# Substitutions in a minibinder against an ABM domain-containing protein

## The starting design

The starting design was a 91-residue minibinder that met its target, an ABM domain-containing protein, mainly through three strands and a loop.

Target: MTYVSISALAFPRGIEAEIEKRFAERKKAVDAAPGFESFELLRPVEGEDRYLVVTRWDSQANYEKWDATRNPDAHTEDSKRGMSVEVSGFELVQHDE

Starting binder: SKLAKRMEAKLEKAGKEFYKKEGVPILGPLEVGSLYIDIDPPPYFFILVQAGEALAAVEIEEEDLTEKNFDAQVEKQIAKLEAKLRARLAQ

Predicted complex (target, then binder):
Amino acid sequence: MTYVSISALAFPRGIEAEIEKRFAERKKAVDAAPGFESFELLRPVEGEDRYLVVTRWDSQANYEKWDATRNPDAHTEDSKRGMSVEVSGFELVQHDE
Amino acid sequence: SKLAKRMEAKLEKAGKEFYKKEGVPILGPLEVGSLYIDIDPPPYFFILVQAGEALAAVEIEEEDLTEKNFDAQVEKQIAKLEAKLRARLAQ
Repeated sequence: MTYVSISALAFPRGIEAEIEKRFAERKKAVDAAPGFESFELLRPVEGEDRYLVVTRWDSQANYEKWDATRNPDAHTEDSKRGMSVEVSGFELVQHDE
Repeated sequence: SKLAKRMEAKLEKAGKEFYKKEGVPILGPLEVGSLYIDIDPPPYFFILVQAGEALAAVEIEEEDLTEKNFDAQVEKQIAKLEAKLRARLAQ
């Protein structure tokens, strides 16, 4: 079952171009992870104010293996300026084209 | 992290000193924060220094922020911050 991970990035207005530039120049290290399928960055337009990093995986197990290679203490005390990362996980139950 | 919070404090001080030296009024309190990005390694901190609409951000890879090289990184990141702030004044 395709697994979708969404990282919601909250930060103050005014650094959108710097954030987008950094992602455009990313090294694509996650792309080499077993089971990785796609990487998308979504700019908020309406209804959501956060940038969304959407990754798709061939299974939740492969996502979790990759996630376990990251620093488990990565989410230290967050900034007091409304900066945060919130991660959510989904199963892709329907895909119509 | 402890080192990221120490860097924030250094950049906050540098930002206040920059604005005072240049004689540019700061609209409201100077605020500093960081965002840790690890979705596509290598992981990095995106550190923001903001006074009202005046905004500058610097990036630091986590592997470059160590106890051993902390002072050198402070010097490097302050130079980056000042260059970005100076560029905004020269618009």

On the binder's first strand, L35 lay against target F11, M83 and S84. In the following loop, I39 touched target S7, F39 and V53, while D40 hydrogen-bonded to the target backbone from K27 to V30. The other strands covered target P12, I15, I19 and R22, and acidic binder residues paired with target R22, R26, R70 and R81.

All structures and binding effects here are computational estimates that experiments would have to confirm. Each design was built on, and compared with, the best one so far, called the reference. Substitutions always refer to the binder.

## Design 1: D38Q

Loop residue D38 formed a salt bridge with target R70. Replacing it with glutamine was predicted to diminish binding sharply. No reliable binding arrangement emerged, leaving it unclear whether the lost charge or the longer side chain mattered.

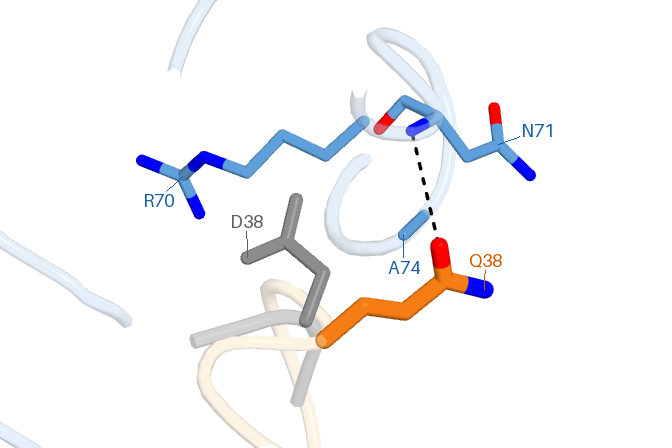
D38Q near target R70, N71 and A74, with the old side chain gray, the new one orange and target residues blue. Here and below, any dashes link polar atoms that lie close in one sampled model; the description keeps to bonds found in a majority of the models.

## Design 2: K10E

K10, in the first helix, had no lasting contact with the target. Reversing its charge was predicted to be neutral, and the reference stayed. E10 made no lasting contact either, which probably explains the tolerance, although binder E31 lost its packing against target R81.

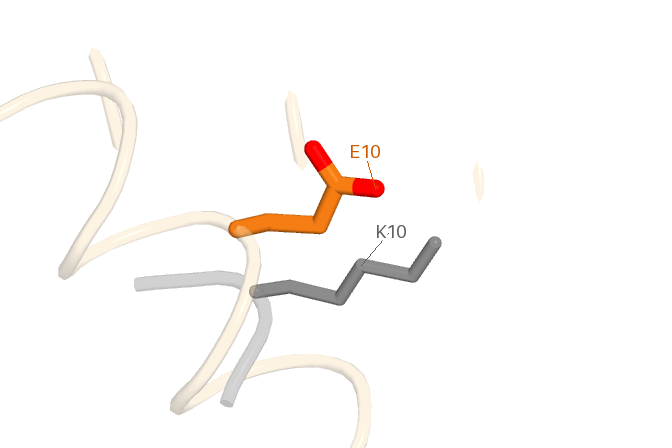
K10E, with no target residue close enough to be drawn.

## Design 3: G33A, Y44V, E62D and K84Q

G33 grazed target R81 and M83, and E62 grazed target N71. Y44 rested on target R22, and K84 paired with target E18. The design came out far behind in the prediction. It could not be placed reliably, and crowding at position 33, lost aromatic packing or the missing salt bridge could each have contributed.

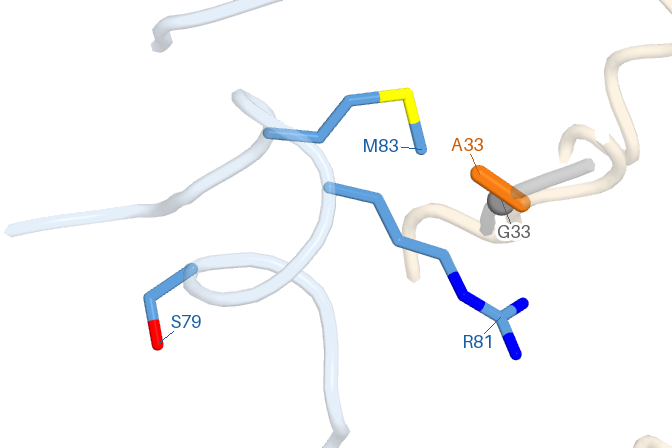
G33A beside target S79, R81 and M83.

## Design 4: Y36W, D40S, L48I and E62D

Y36 touched target A74, L48 lay against target P12, I15 and M83, and E62 brushed target N71. D40 paired with target R26 besides bonding to the nearby backbone. Predicted affinity decreased steeply, and the placement was uncertain. Serine cannot reproduce aspartate's charged network, making D40S one plausible cause.

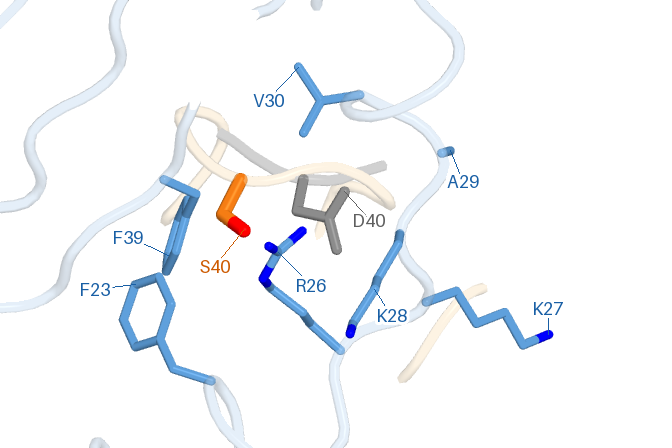
D40S beside target R26, K27, K28, A29 and V30.

## Design 5: E59Y

E59, on the third strand, lay against target R22 in a salt bridge. Tyrosine here was predicted to be strongly deleterious. There was no dependable model to inspect, but the bulky ring may have fitted poorly beside the arginine.

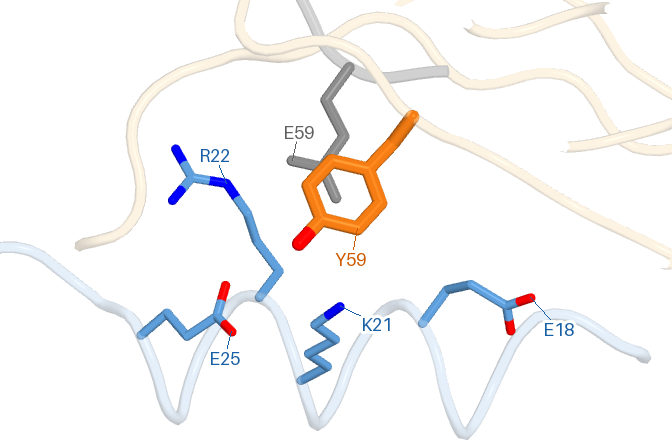
E59Y near target E18, K21, R22 and E25.

## Design 6: Y44F and E61S

Both old residues engaged target R22, Y44 by packing and E61 through a salt bridge. The pair came out behind in the prediction. F44 kept R22 and added target F23, but S61 hardly reached R22, and binder D40 lost its hydrogen bond to target K27. The added packing apparently did not repay the polar losses.

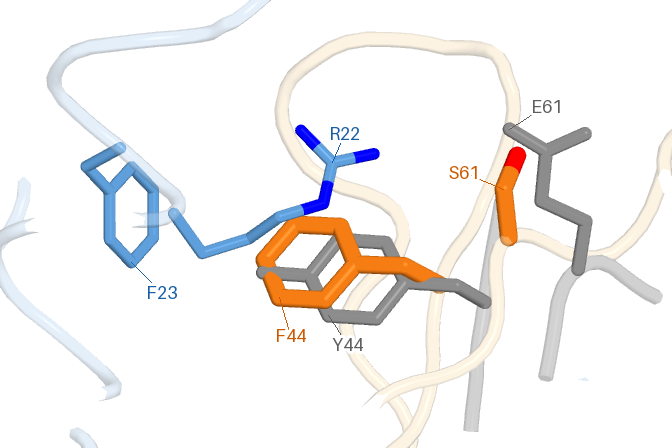
Y44F and E61S with target R22 and F23.

## Design 7: L35D, I37A, D40N and Y44S

L35 sat against target F11, M83 and S84, and I37 lightly touched target L9 and F23. D40 held the target's R26–V30 loop, and Y44 covered target R22. Together the substitutions were predicted to diminish binding greatly, with no credible complex. Stripping away hydrophobic side chains while neutralizing D40 offered several possible causes.

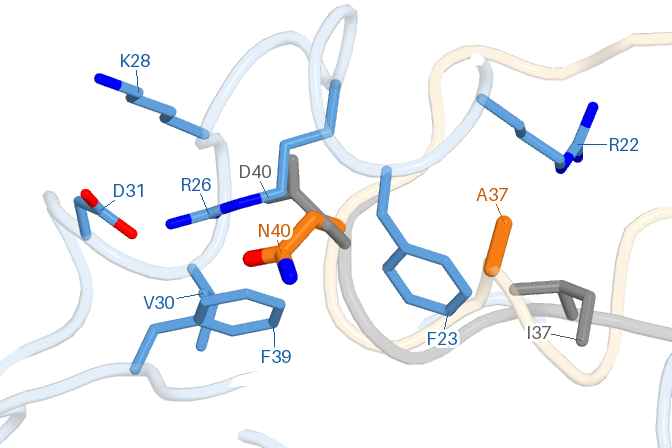
D40N and I37A near target F23, R26, K28 and V30.

## Design 8: I37D and D38S

I37 skimmed target L9 and F23, while D38 paired with target R70. Predicted affinity fell by a large margin, and the binder's position was unresolved. A carboxylate may have been unwelcome near those hydrophobic residues, though its effect could not be separated from that of D38S.

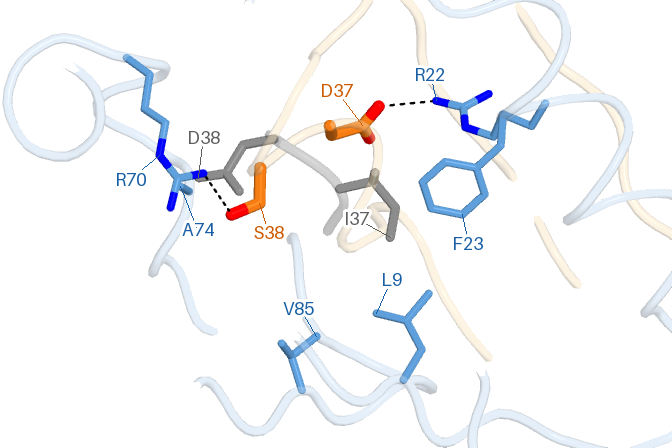
D38S and I37D near target L9, F23 and R70.

## Design 9: G33V, S34H, I39Y and P41F

G33 and S34 lay at the edge of target M83, with G33 also near target R81. I39 contacted target S7, F39 and V53, and P41 touched target A29. The combination was predicted to be highly deleterious and gave no trustworthy arrangement. Every substitution added bulk, so crowding was a reasonable suspicion.

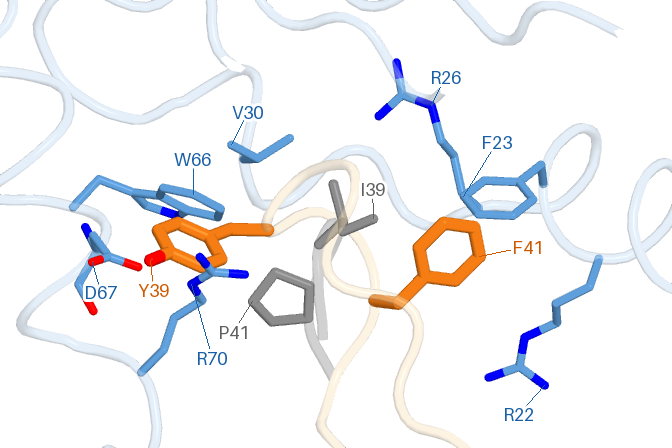
I39Y and P41F laid onto the reference's pose, near target F23, R26, V30 and W66.

## Design 10: Y36W, I39V, Y44I and V49L

Y36 rested on target A74, I39 on target S7, F39 and V53, and Y44 on target R22. V49 had no persistent contact. This design came out behind in the prediction. Its placement was too uncertain to show why, although all four positions had stayed largely hydrophobic.

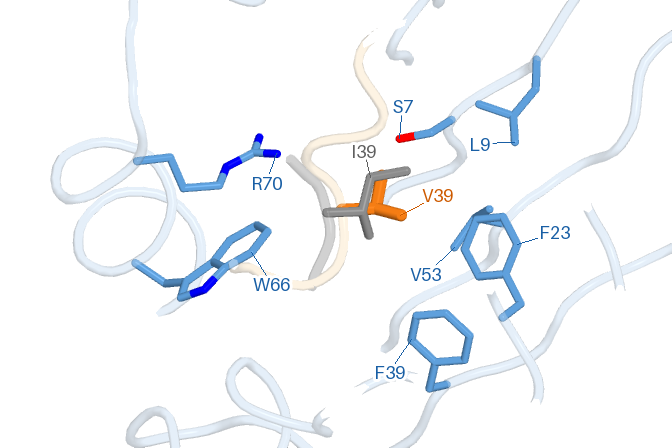
I39V among target S7, F23, F39, V53 and W66.

## Design 11: S1A, K5Q, E31Q and L48K

S1 made no stable contact, K5 and E31 formed salt bridges with target E77 and R81 respectively, and L48 covered target P12, I15 and M83. Predicted affinity decreased heavily, without a convincing complex. Removing ion pairs and putting lysine on a hydrophobic patch could both have hurt.

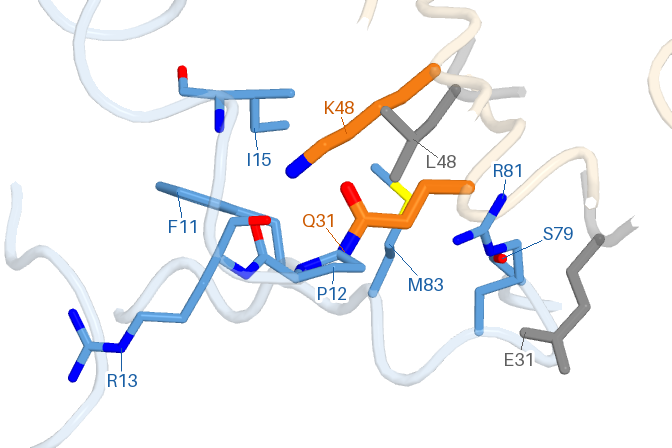
L48K and E31Q laid onto the reference's pose, near target P12, I15, R81 and M83.

## Design 12: D38P

Proline replaced the loop aspartate that paired with target R70. This was predicted to boost binding, and the design became the reference.

The binder shifted, and P38 settled against target V85. Binder I39 traded target S7 and V53 for F23. Binder D40 gained a backbone-to-backbone hydrogen bond with target K27 and contact with A29, while losing its packing on R26. The R70 salt bridge was evidently dispensable. Proline restricts the backbone and may have favored a better-fitting loop shape, which glutamine and serine would not enforce.

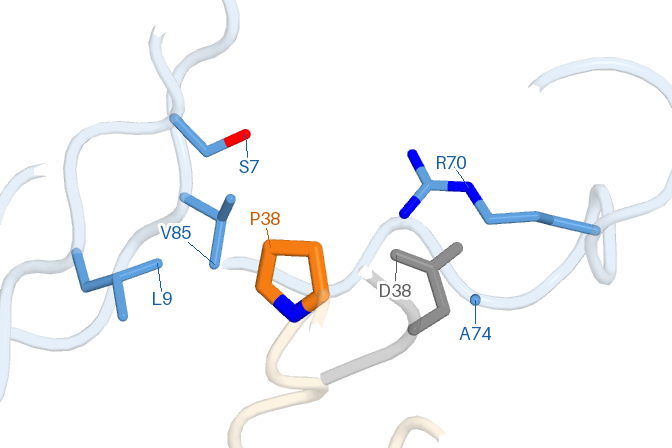
D38P near target L9, R70, A74 and V85.

## Design 13: E31Q and D40L

E31 paired with target R81, while D40 paired with target R26 and hydrogen-bonded to the backbone from K27 to V30. Changing both was predicted to be deleterious. Q31 only brushed target K80 and R81, and L40 lay against target F23 and R26 without the hydrogen bonds. New packing, including some by binder Y36, I37 and I39, seemingly could not replace the acidic interactions.

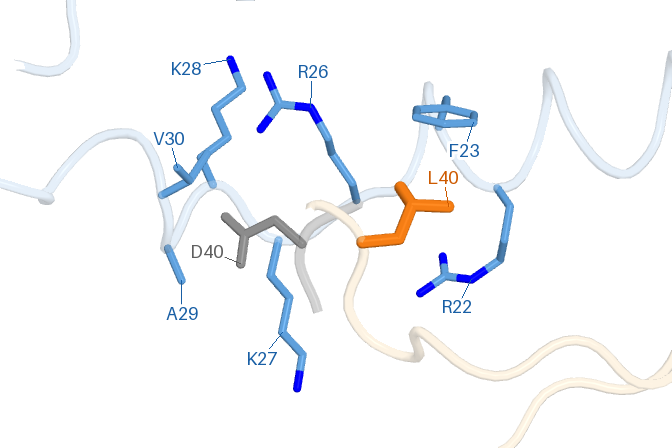
D40L beside target F23 and the R26–V30 loop.

## Design 14: A9K and P43S

A9, in the first helix, had no regular target contact, and P43, on the second strand, leaned on target R22. The pair came out ahead in the prediction and was carried forward.

K9 stayed off the interface, whereas S43 hydrogen-bonded to target R22. The backbones of binder P38 and I39 gained bonds to target R70 and R22 respectively, though D40 lost its backbone bond to target K27. Serine's hydrogen bond makes it the likelier contributor, but neither substitution was tried alone.

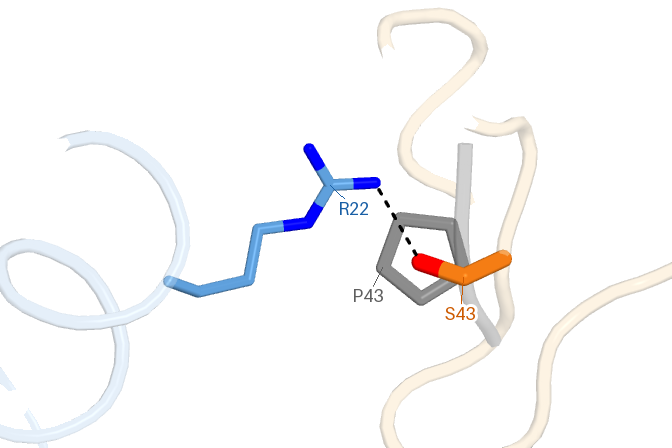
P43S beside target R22.

## Design 15: K10R, P41E, A51D and E59K

K10 and A51 made no sustained target contacts. P41 bonded through its backbone to target R22, with which E59 formed a salt bridge. Predicted affinity increased, and all four substitutions entered the reference.

E41 kept the R22 bond and also lay against target K27, hydrogen-bonding to its backbone. K59 still touched R22 without the salt bridge, and R10 and D51 remained off the interface. Elsewhere, binder I37 gained a backbone bond to target R22 and I39 packed against target F39, while E61 lost a salt bridge with target K27. A better-anchored loop may have outweighed the lost ion pairs, though no single substitution can be credited.

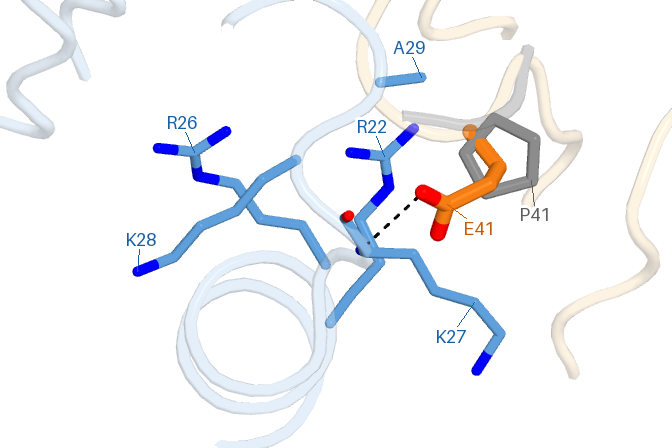
P41E near target R22, R26 and K27.

## Design 16: V32W and E53Q

V32 grazed target R81, and E53 grazed target P12 and R13. The substitutions were predicted to diminish binding substantially. W32 merely brushed target D78, and Q53 kept the same faint contacts. Binder E31 lost its R81 salt bridge, L35 and Y36 let go of target T76, and binder E8 approached the like-charged target D78. The large tryptophan may have displaced the first strand, although E53Q could also have contributed.

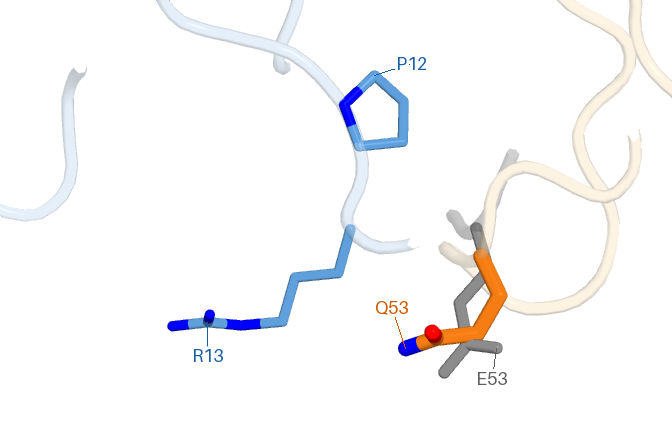
E53Q beside target P12 and R13.

## Design 17: L35Q

In this reference, L35 lay against target F11 and T76. Glutamine came out far behind in the prediction. Yet Q35 touched target F11, M83, S84 and V85 and hydrogen-bonded to the backbone of T76 and S84, while binder V49 lost target P12. The contacts alone do not explain the result, but burying a polar amide in a hydrophobic patch may have been costly.

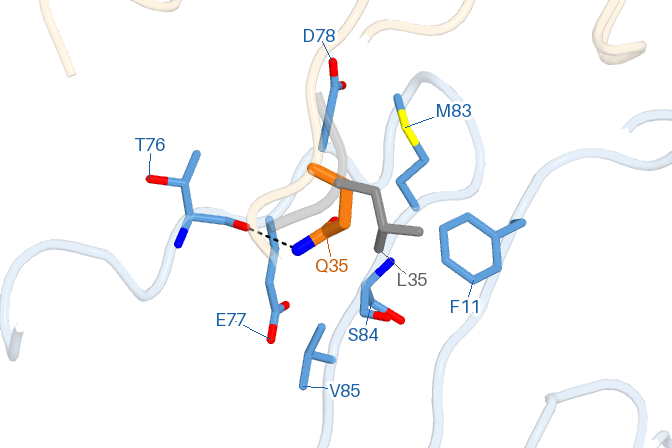
L35Q among target F11, T76, M83, S84 and V85.

## Design 18: G33V

G33, on the first strand, lightly touched target D78, R81 and M83. Valine was predicted to be strongly deleterious. V33 packed against R81 and M83, but binder L35 and Y36 lost target T76, and binder I47 lost target M83. The side chain probably pushed its neighbors out of place, consistent with the poor predictions for earlier combinations containing G33A or G33V.

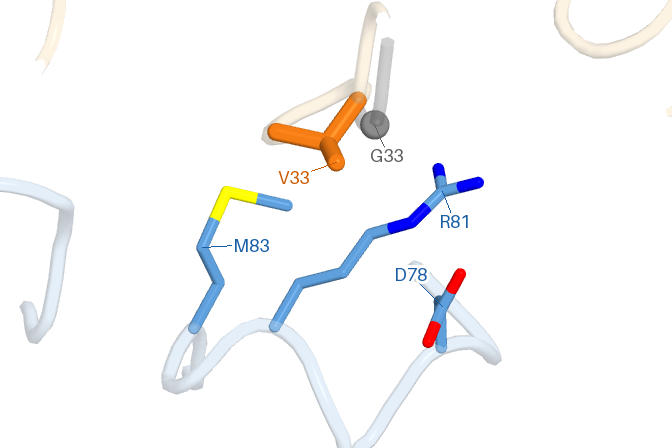
G33V near target D78, R81 and M83.

## The best design

Design 15 was the best overall, carrying A9K, K10R, D38P, P41E, P43S, A51D and E59K. It came out far ahead of the start in the prediction, with a confidently modelled interface.

Final binder: SKLAKRMEKRLEKAGKEFYKKEGVPILGPLEVGSLYIPIDEPSYFFILVQDGEALAAVKIEEEDLTEKNFDAQVEKQIAKLEAKLRARLAQ

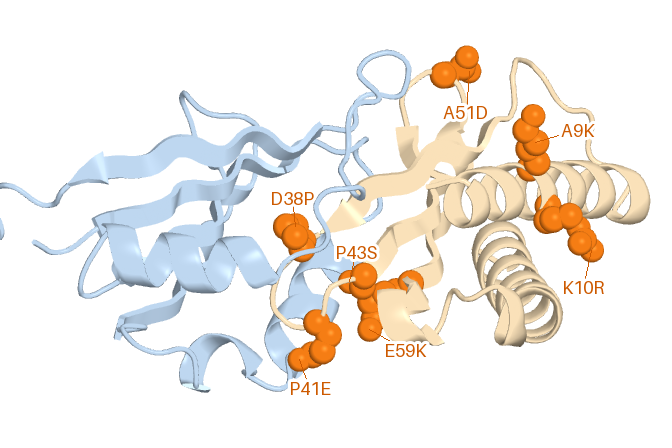
The final complex, with the target pale blue, the binder pale orange and the side chains that differ from the start as orange spheres.

## What this target wants from a binder

The predictions favored a shaped loop that offers hydrogen bonds to target R22, supplied by the backbones of binder I37, I39, D40 and E41 and by S43. Proline at 38 gave the clearest individual gain. Aspartate at 40 suited target R26 and the adjoining backbone, and every design replacing it fell behind, although always with other substitutions. Glutamate at 41 and serine at 43 were likewise supported only in combination.

Around that loop, the models favored hydrophobic side chains: L35 against target F11, Y36 against A74 and H75, I37 against F23, and I39 against V30, F39 and W66. Binder F45, I47, V49, A54 and A57 together covered target P12, I15, I19 and M83. Salt bridges from binder E31 to target R81 and binder K84 to target E18 remained, whereas those from positions 38 and 59 could be given up.

The predictions argued against a polar residue at 35, added bulk at glycine 33, glutamine at 38 and tyrosine at 59, and less directly against tryptophan at 32. Extra contacts at one position were not favored when established contacts nearby were lost.